# Shaping a minibinder against a bacterial cupin

The starting design is a 75-residue helical minibinder that rests its second and third helices against a bacterial cupin type-2 domain-containing protein, mostly on the target's loops.

Target sequence: MSESETTAAAPARSARFDLEAIAATLPATASTLLVDTYLTDREAASARVFRVYKGTPPHYHATCDEYLYVLSGRGTFWMEDPATVAEFGPGQLLFFERGTVHALPEILGEPLVFLSVDTPRREPTDIVFVNQEDGNAATFLARNA

Starting binder sequence: GLTREERENARTFREIKREHKRLVREYRRRGMKDPRFEKLAKAVAGALKGGNVEPIVNRHFQRVLRRMRRILAAN

Co-folded model of the target and the binder:
């Protein structure tokens, strides 16, 4: 299946990725909560490297499960239970099944960068904020140039 | 108009609002100091302000309310 829906910088087919080098291309600041770079984008799964610039408010994704491997940085998160907050750091994997309300309230160490795999692929607009005043797809995420 | 599902979701949202108020009032009446309860109560209050009645959000906050009840029952 071709990757015909992507831009001229379409994600690679079979490839090796230098995640540290890719992470270094992410901007130091952003107006969105996240900025991402796609590695692959297939119907069965999408893979991205993204940086978080501000803690994410409570939200969920409706159509994909999300695997987040911490490449750098530190923060806090909770899932399902806002009172059960834990810290995370490099080498750890966070898994959020679709429909799981979760948040990353605090960034404790920057740059906070993840390898993200979503299955099936992440629709960029697939973000539902618990409090609709917290944002929308356009304020949540921007594609890296 | 609203669909049956939308009306049911709105009703559930109102029930969450009532139960939240009841639990917070009970917590205050008992003079409790429990950071877990306070974080959960704040999360529900934020959801109520946002007005999102999606079934997933409602179910999430029903679970949060159950945890608040458990904290009260344990003390």
């Amino acid at each position: 299946m071709s990757e015909s829906e992507t831009t001229a910088a379409a994600p690679a087919r079979s490839a090796r990725f230098d995640l540290e080098a890719i992470a270094a291309t992410l901007p130091a600041t952003a107006s969105t909560l996240l900025v991402d770079t796609y590695l692959t984008d297939r119907e069965a799964a999408s893979a991205r490297v993204f940086r978080v610039y501000k803690g994410t408010p409570p939200h969920y994704h409706a159509t994909c499960d999300e695997y987040l491997y911490v490449l750098s940085g530190r923060g806090t998160f909770w899932m399902e239970d806002p009172a059960t907050v834990a810290e995370f750091g490099p080498g750890q994997l966070l898994f959020f099944e679709r429909g799981t309300v979760h948040a990353l309230p605090e960034i404790l160490g920057e740059p906070l960068v993840f390898l993200s795999v979503d299955t099936p692929r992440r629709e960029p607009t697939d973000i539902v904020f618990v409090n609709q005043e917290d944002g929308n797809a356009a304020t949540f995420l921007a594609r890296n140039a | 108009g609203l669909t049956r599902e939308e009306r049911e979701n709105a009703r559930t949202f109102r029930e969450i609002k009532r139960e939240h108020k009841r639990l917070v009032r009970e917590y205050r009446r008992r003079g409790m100091k429990d950071p877990r309860f306070e974080k959960l109560a704040k999360a529900v209050a934020g959801a109520l302000k946002g007005g999102n009645v999606e079934p997933i959000v409602n179910r999430h906050f029903q679970r949060v309310l159950r945890r608040m009840r458990r904290i009260l029952a344990a003390n």

Binder helix 2 lies across target Pro82 and Ala83 and reaches target Glu133. The connecting loop meets the backbone of target Phe129, and helix 3 covers a largely hydrophobic patch that includes target Tyr60, Trp78, Val101 and Val130.

All structures and binding outcomes here are computed, not measured. Each set of mutations is made in the best binder so far, called the working design.

## Along helix 2

Where does the design with L40V and G46Y stand relative to the start? Level with it in predicted binding, so neither mutation is kept. The binder's new Tyr46 makes hydrogen bonds with target Asn131 and Asp134, while its shorter Val40 still reaches target Ala83 but loses Pro82. A gain and a loss may be cancelling.

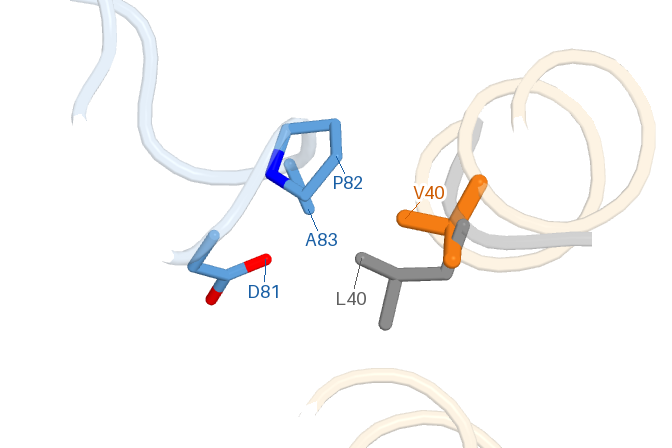
L40V beside target Asp81, Pro82 and Ala83, with the old side chain gray, the new one orange and the target's residues blue. Dashes in these pictures mark polar contacts in a single prediction; the text follows the consensus of the predictions, so the two can differ.

What verdict would you give R36K with K49L? Unfavourable; predicted binding goes down. Binder Arg36 rests on target Ala83, and binder Lys49 forms a salt bridge with target Glu133, which leucine cannot do. The mutant cannot be placed reliably on the target, so blaming that charge pair is conjecture.

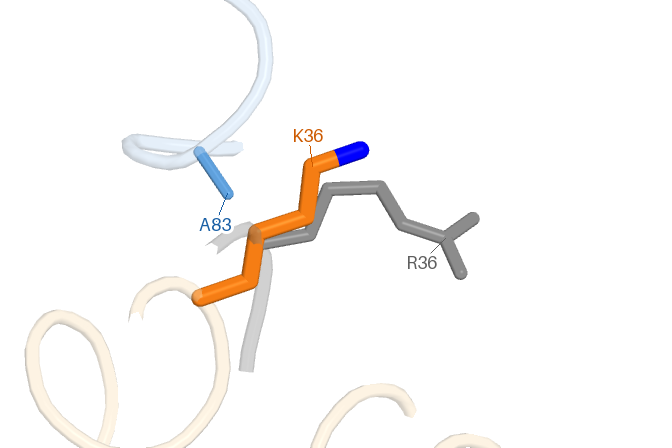
R36K beside target Ala83.

Does G46Y alone sacrifice binding strength? No, predicted strength improves greatly, and this becomes the working design. Glycine only grazes target Asn131, whereas tyrosine lies against target Asn131 and Asp134, hydrogen bonding to the first through its backbone and to the second through its side chain. Its ring and hydroxyl seem well suited to this polar edge. By comparison, L40V appears to cancel this benefit in the earlier pair.

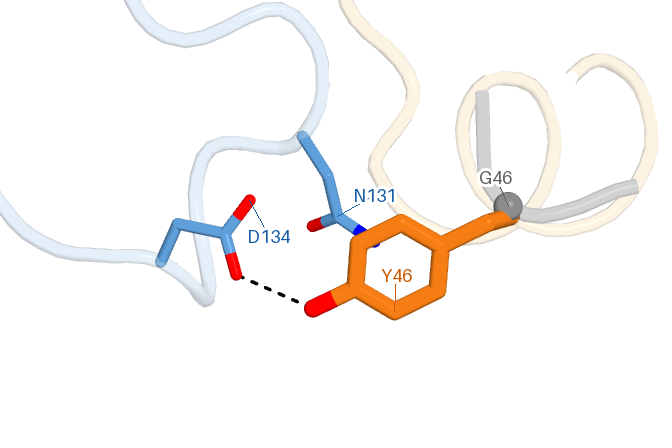
G46Y beside target Asn131 and Asp134.

Where do A43F and N58L place a design relative to the working one? Ahead in predicted binding, and both are carried forward. Binder Ala43 touches only target Pro82, while phenylalanine also reaches target Pro58 and Trp78, whose rings are natural partners for an aromatic side chain. Binder position 58 has no lasting contact before or after, so Phe43 is the likelier contributor, though it is not tested alone.

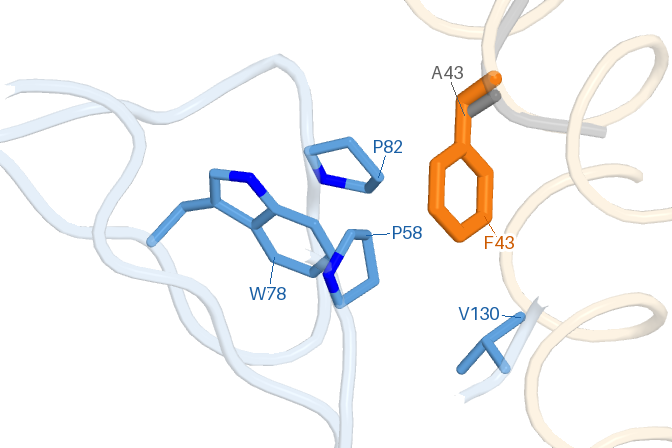
A43F among target Pro58, Trp78, Pro82 and Val130.

## Across both helices and the connecting loop

How would you judge K39A, Y46F and I56L together? Unfavourably; modelled binding falls. Binder Ala39 and Leu56 keep their predecessors' partners, but Phe46 lacks the hydroxyl that bonds to target Asp134. Binder His60 also loses its contact with target Trp78 and its bond to the target's Glu80 backbone. The missing hydroxyl is a plausible cause, but it is not isolated.

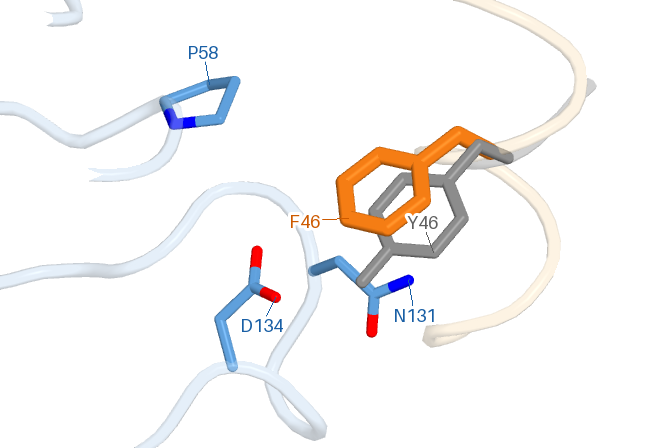
Y46F beside target Pro58, Asn131 and Asp134.

Do A47I, G50T and H60W cost binding strength? Yes, the predicted cost is large. Binder Ile47 and Thr50 press more closely on target Val130 and Asn131 respectively, and binder Trp60 adds target Pro82. However, the hydrogen bonds of binder Tyr46 and Asn52 rearrange, losing those to target Asp134 and Phe129. The added bulk may shift how the binder sits.

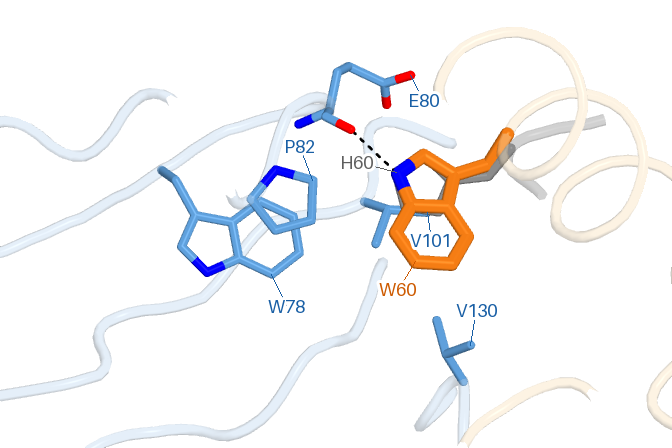
H60W among target Trp78, Glu80, Pro82, Val101 and Val130.

Where does N52I stand against the working design? Behind it in predicted binding. In the binder's loop, Asn52 hydrogen bonds to the backbone of target Phe129 and leans on target Gln132. Isoleucine's side chain cannot make that bond and only brushes Gln132, which suggests that this spot needs a polar group.

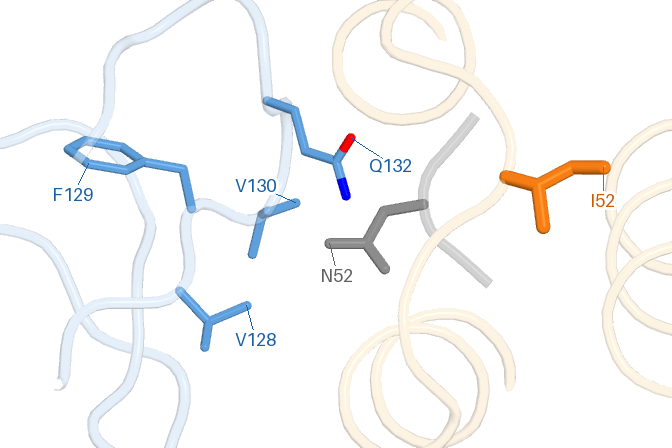
N52I beside target Val128, Phe129, Val130 and Gln132.

What is the verdict on R67K? Neutral; predicted binding is about flat, and the working design stays. Lysine still touches target Asp81 but gives up arginine's salt bridge, while binder Arg36 gains a hydrogen bond to target Thr84 that may compensate.

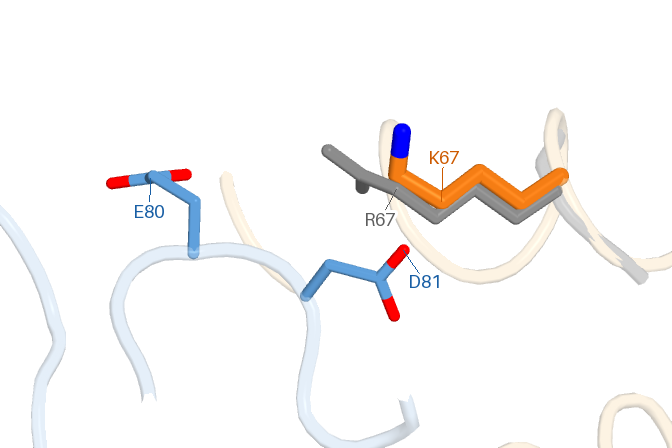
R67K beside target Glu80 and Asp81.

## The middle of helix 2

Do F43A and Y46G sacrifice binding strength? Yes, a great deal of predicted strength is lost. Binder Ala43 no longer reaches target Pro58 or Trp78. Binder Gly46 keeps the backbone bond to target Asn131 but loses all of tyrosine's side-chain contacts, so that bond alone seems unable to stand in for the two rings.

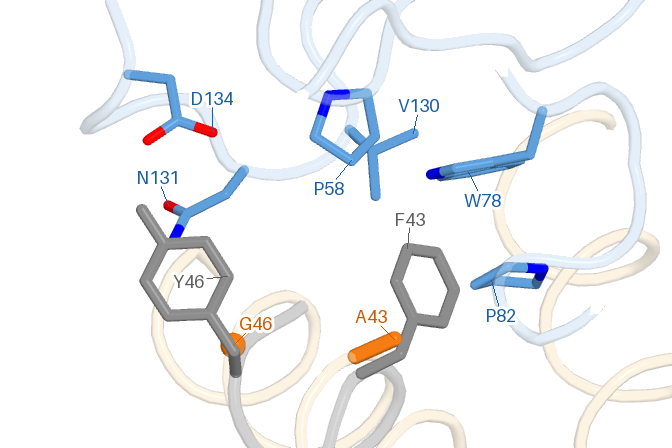
Y46G and F43A with target Pro58, Trp78, Pro82, Asn131 and Asp134.

How does a design with K39Q, A47L and V57L compare with the working one? It is predicted to fall far behind. Binder Gln39 gains a bond to the backbone of target Pro82, and both leucines settle against target Val130, with Leu57 also against target Tyr60. Meanwhile, binder Tyr46 loses its backbone bond to target Asn131, and binder Asn52 and His60 slip off target Gln132 and Trp78 respectively. The new contacts may come at the expense of better ones.

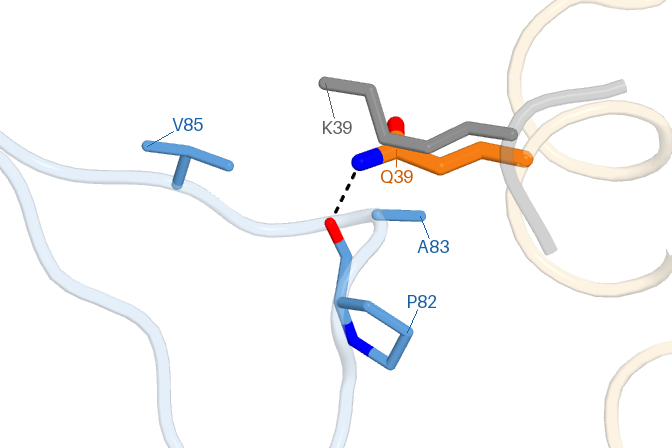
K39Q beside target Pro82, Ala83 and Val85.

What verdict do F43W and Y46Q earn? Strongly unfavourable; computed binding drops sharply. Binder Trp43 meets the same target residues as phenylalanine, but Gln46 scarcely reaches target Asn131 and loses Asp134 altogether. The contacts point to the missing tyrosine, though a cost from the larger tryptophan cannot be excluded.

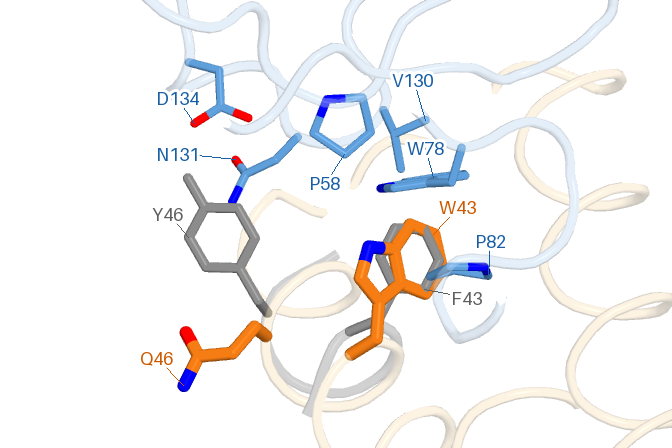
F43W and Y46Q with target Pro58, Trp78, Pro82, Asn131 and Asp134.

## Helix 3 and its neighbours

Do G50K and H60M give up binding strength? Yes, predicted binding is far weaker, even though binder Lys50 gains a salt bridge with target Glu133. Binder Met60 trades target Glu80 for Pro82, and binder Arg67 no longer lies against target Asp81. Either losing the ring at 60 or adding bulk at 50 could be responsible.

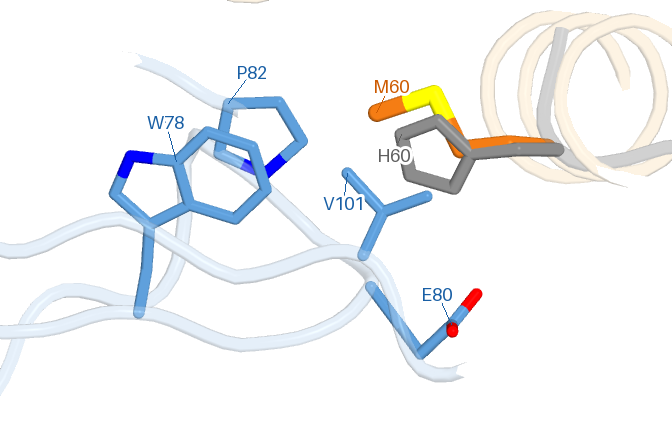
H60M among target Trp78, Glu80, Pro82 and Val101.

Where does the combination of I56L, H60F and R67K stand? Ahead in predicted binding, and all three enter the working design. Binder Phe60 gives up histidine's bond to the target's Glu80 backbone, but stays against target Trp78, Glu80 and Val101 and adds Val130. Binder Leu56 keeps target Tyr60 and loses Gly99, while Lys67 repeats its earlier trade of contacts. Since R67K alone is neutral, a more hydrophobic ring on this patch is an attractive explanation, although I56L may contribute.

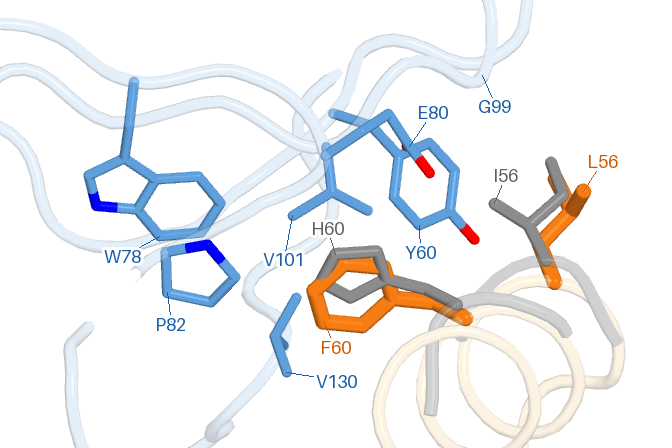
H60F and I56L with target Tyr60, Trp78, Glu80, Gly99, Val101 and Val130.

How would you rate G50T, N52V and R63K? Very unfavourably; expected binding falls steeply. Binder Lys63 preserves the salt bridge that Arg63 now makes with target Glu80. Binder Val52, however, loses the bond to target Phe129, binder Thr50 presses on target Asn131 and Gln132, and binder Phe60 shifts from target Val130 to Pro82. The lost bond echoes N52I, and crowding at 50 may add to it.

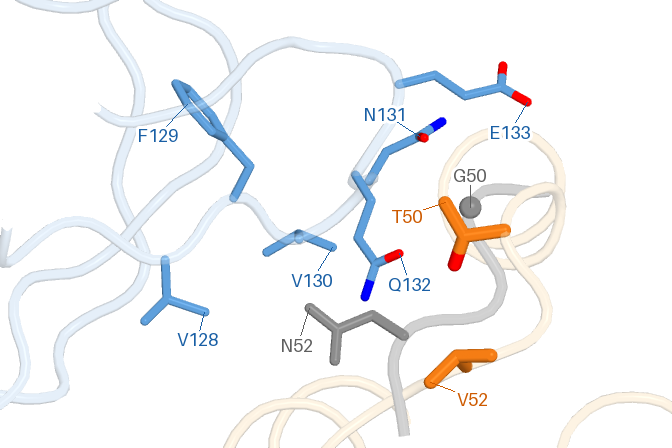
G50T and N52V along target Val128 through Glu133.

Do K39Y, A47S and R63H sacrifice binding strength? Yes, predicted strength declines. Binder Tyr39 adds contact with target Pro82, and binder Ser47 touches as lightly as alanine. Binder His63 loses the salt bridge to target Glu80, and binder Arg36 loses its links to target Asp81 and Thr84. These losses may outweigh gains elsewhere, including a salt bridge from binder Lys67 to target Asp81.

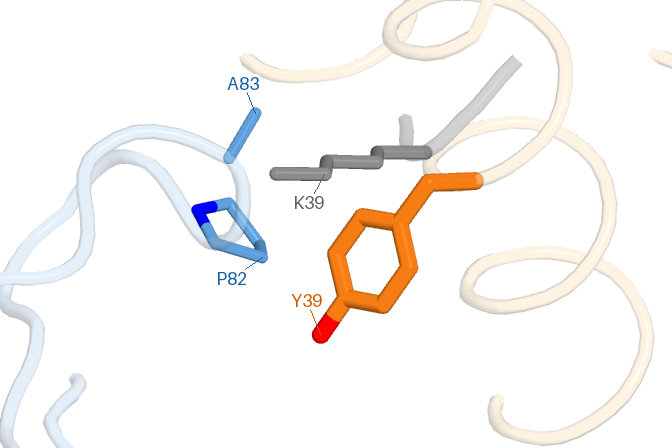
K39Y beside target Pro82 and Ala83.

Where does F60M stand relative to the working design? Far behind in predicted binding. Methionine keeps target Val101 and Val130 but loses Trp78 and Glu80. Binder Phe61 also leaves target Val130, and binder Arg36 loses its bond to target Thr84. A flexible chain apparently cannot span this patch as the flat ring does.

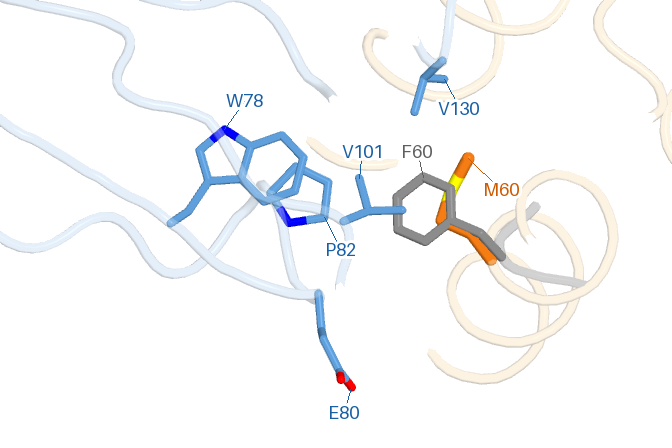
F60M among target Trp78, Glu80, Pro82, Val101 and Val130.

## The whole interface

The best design overall carries A43F, G46Y, I56L, N58L, H60F and R67K. It is predicted to bind far better than the start, and its interface is modelled with confidence.

Final binder sequence: GLTREERENARTFREIKREHKRLVREYRRRGMKDPRFEKLAKFVAYALKGGNVEPLVLRFFQRVLRKMRRILAAN

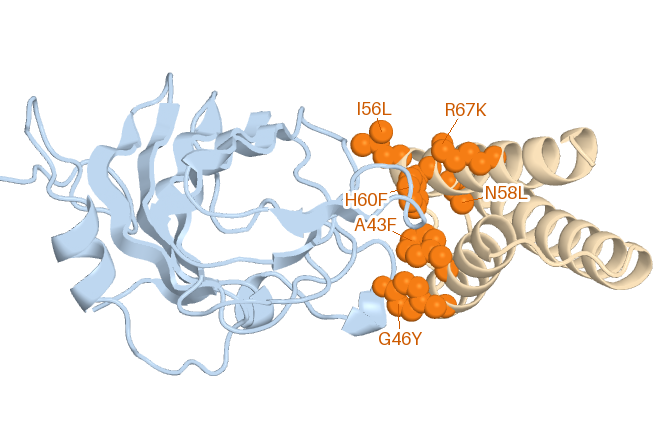
The final complex, with the target pale blue, the binder pale orange and the side chains that differ from the start as orange spheres.

The predictions favour a binder built around three aromatic side chains. Phe43 fits against target Pro58, Trp78 and Pro82; Tyr46 brings a ring and a hydroxyl to target Asn131 and Asp134; and Phe60 spans target Trp78, Val101 and Val130. In support, they favour leucine at binder position 40 to reach target Pro82, asparagine at 52 to bond with the target's Phe129 backbone and, less certainly, positive charges at binder positions 49 and 63. Binder position 67 accepts either arginine or lysine.

They disfavour replacing those rings with small or flexible side chains, or making binder position 52 hydrophobic. Binder Ala47 and Gly50 are probably best left small, since every design that enlarges them does worse, though always alongside other mutations. Extra contacts seem to be worth little on this target when they disturb the aromatic anchors or the loop's hydrogen bond.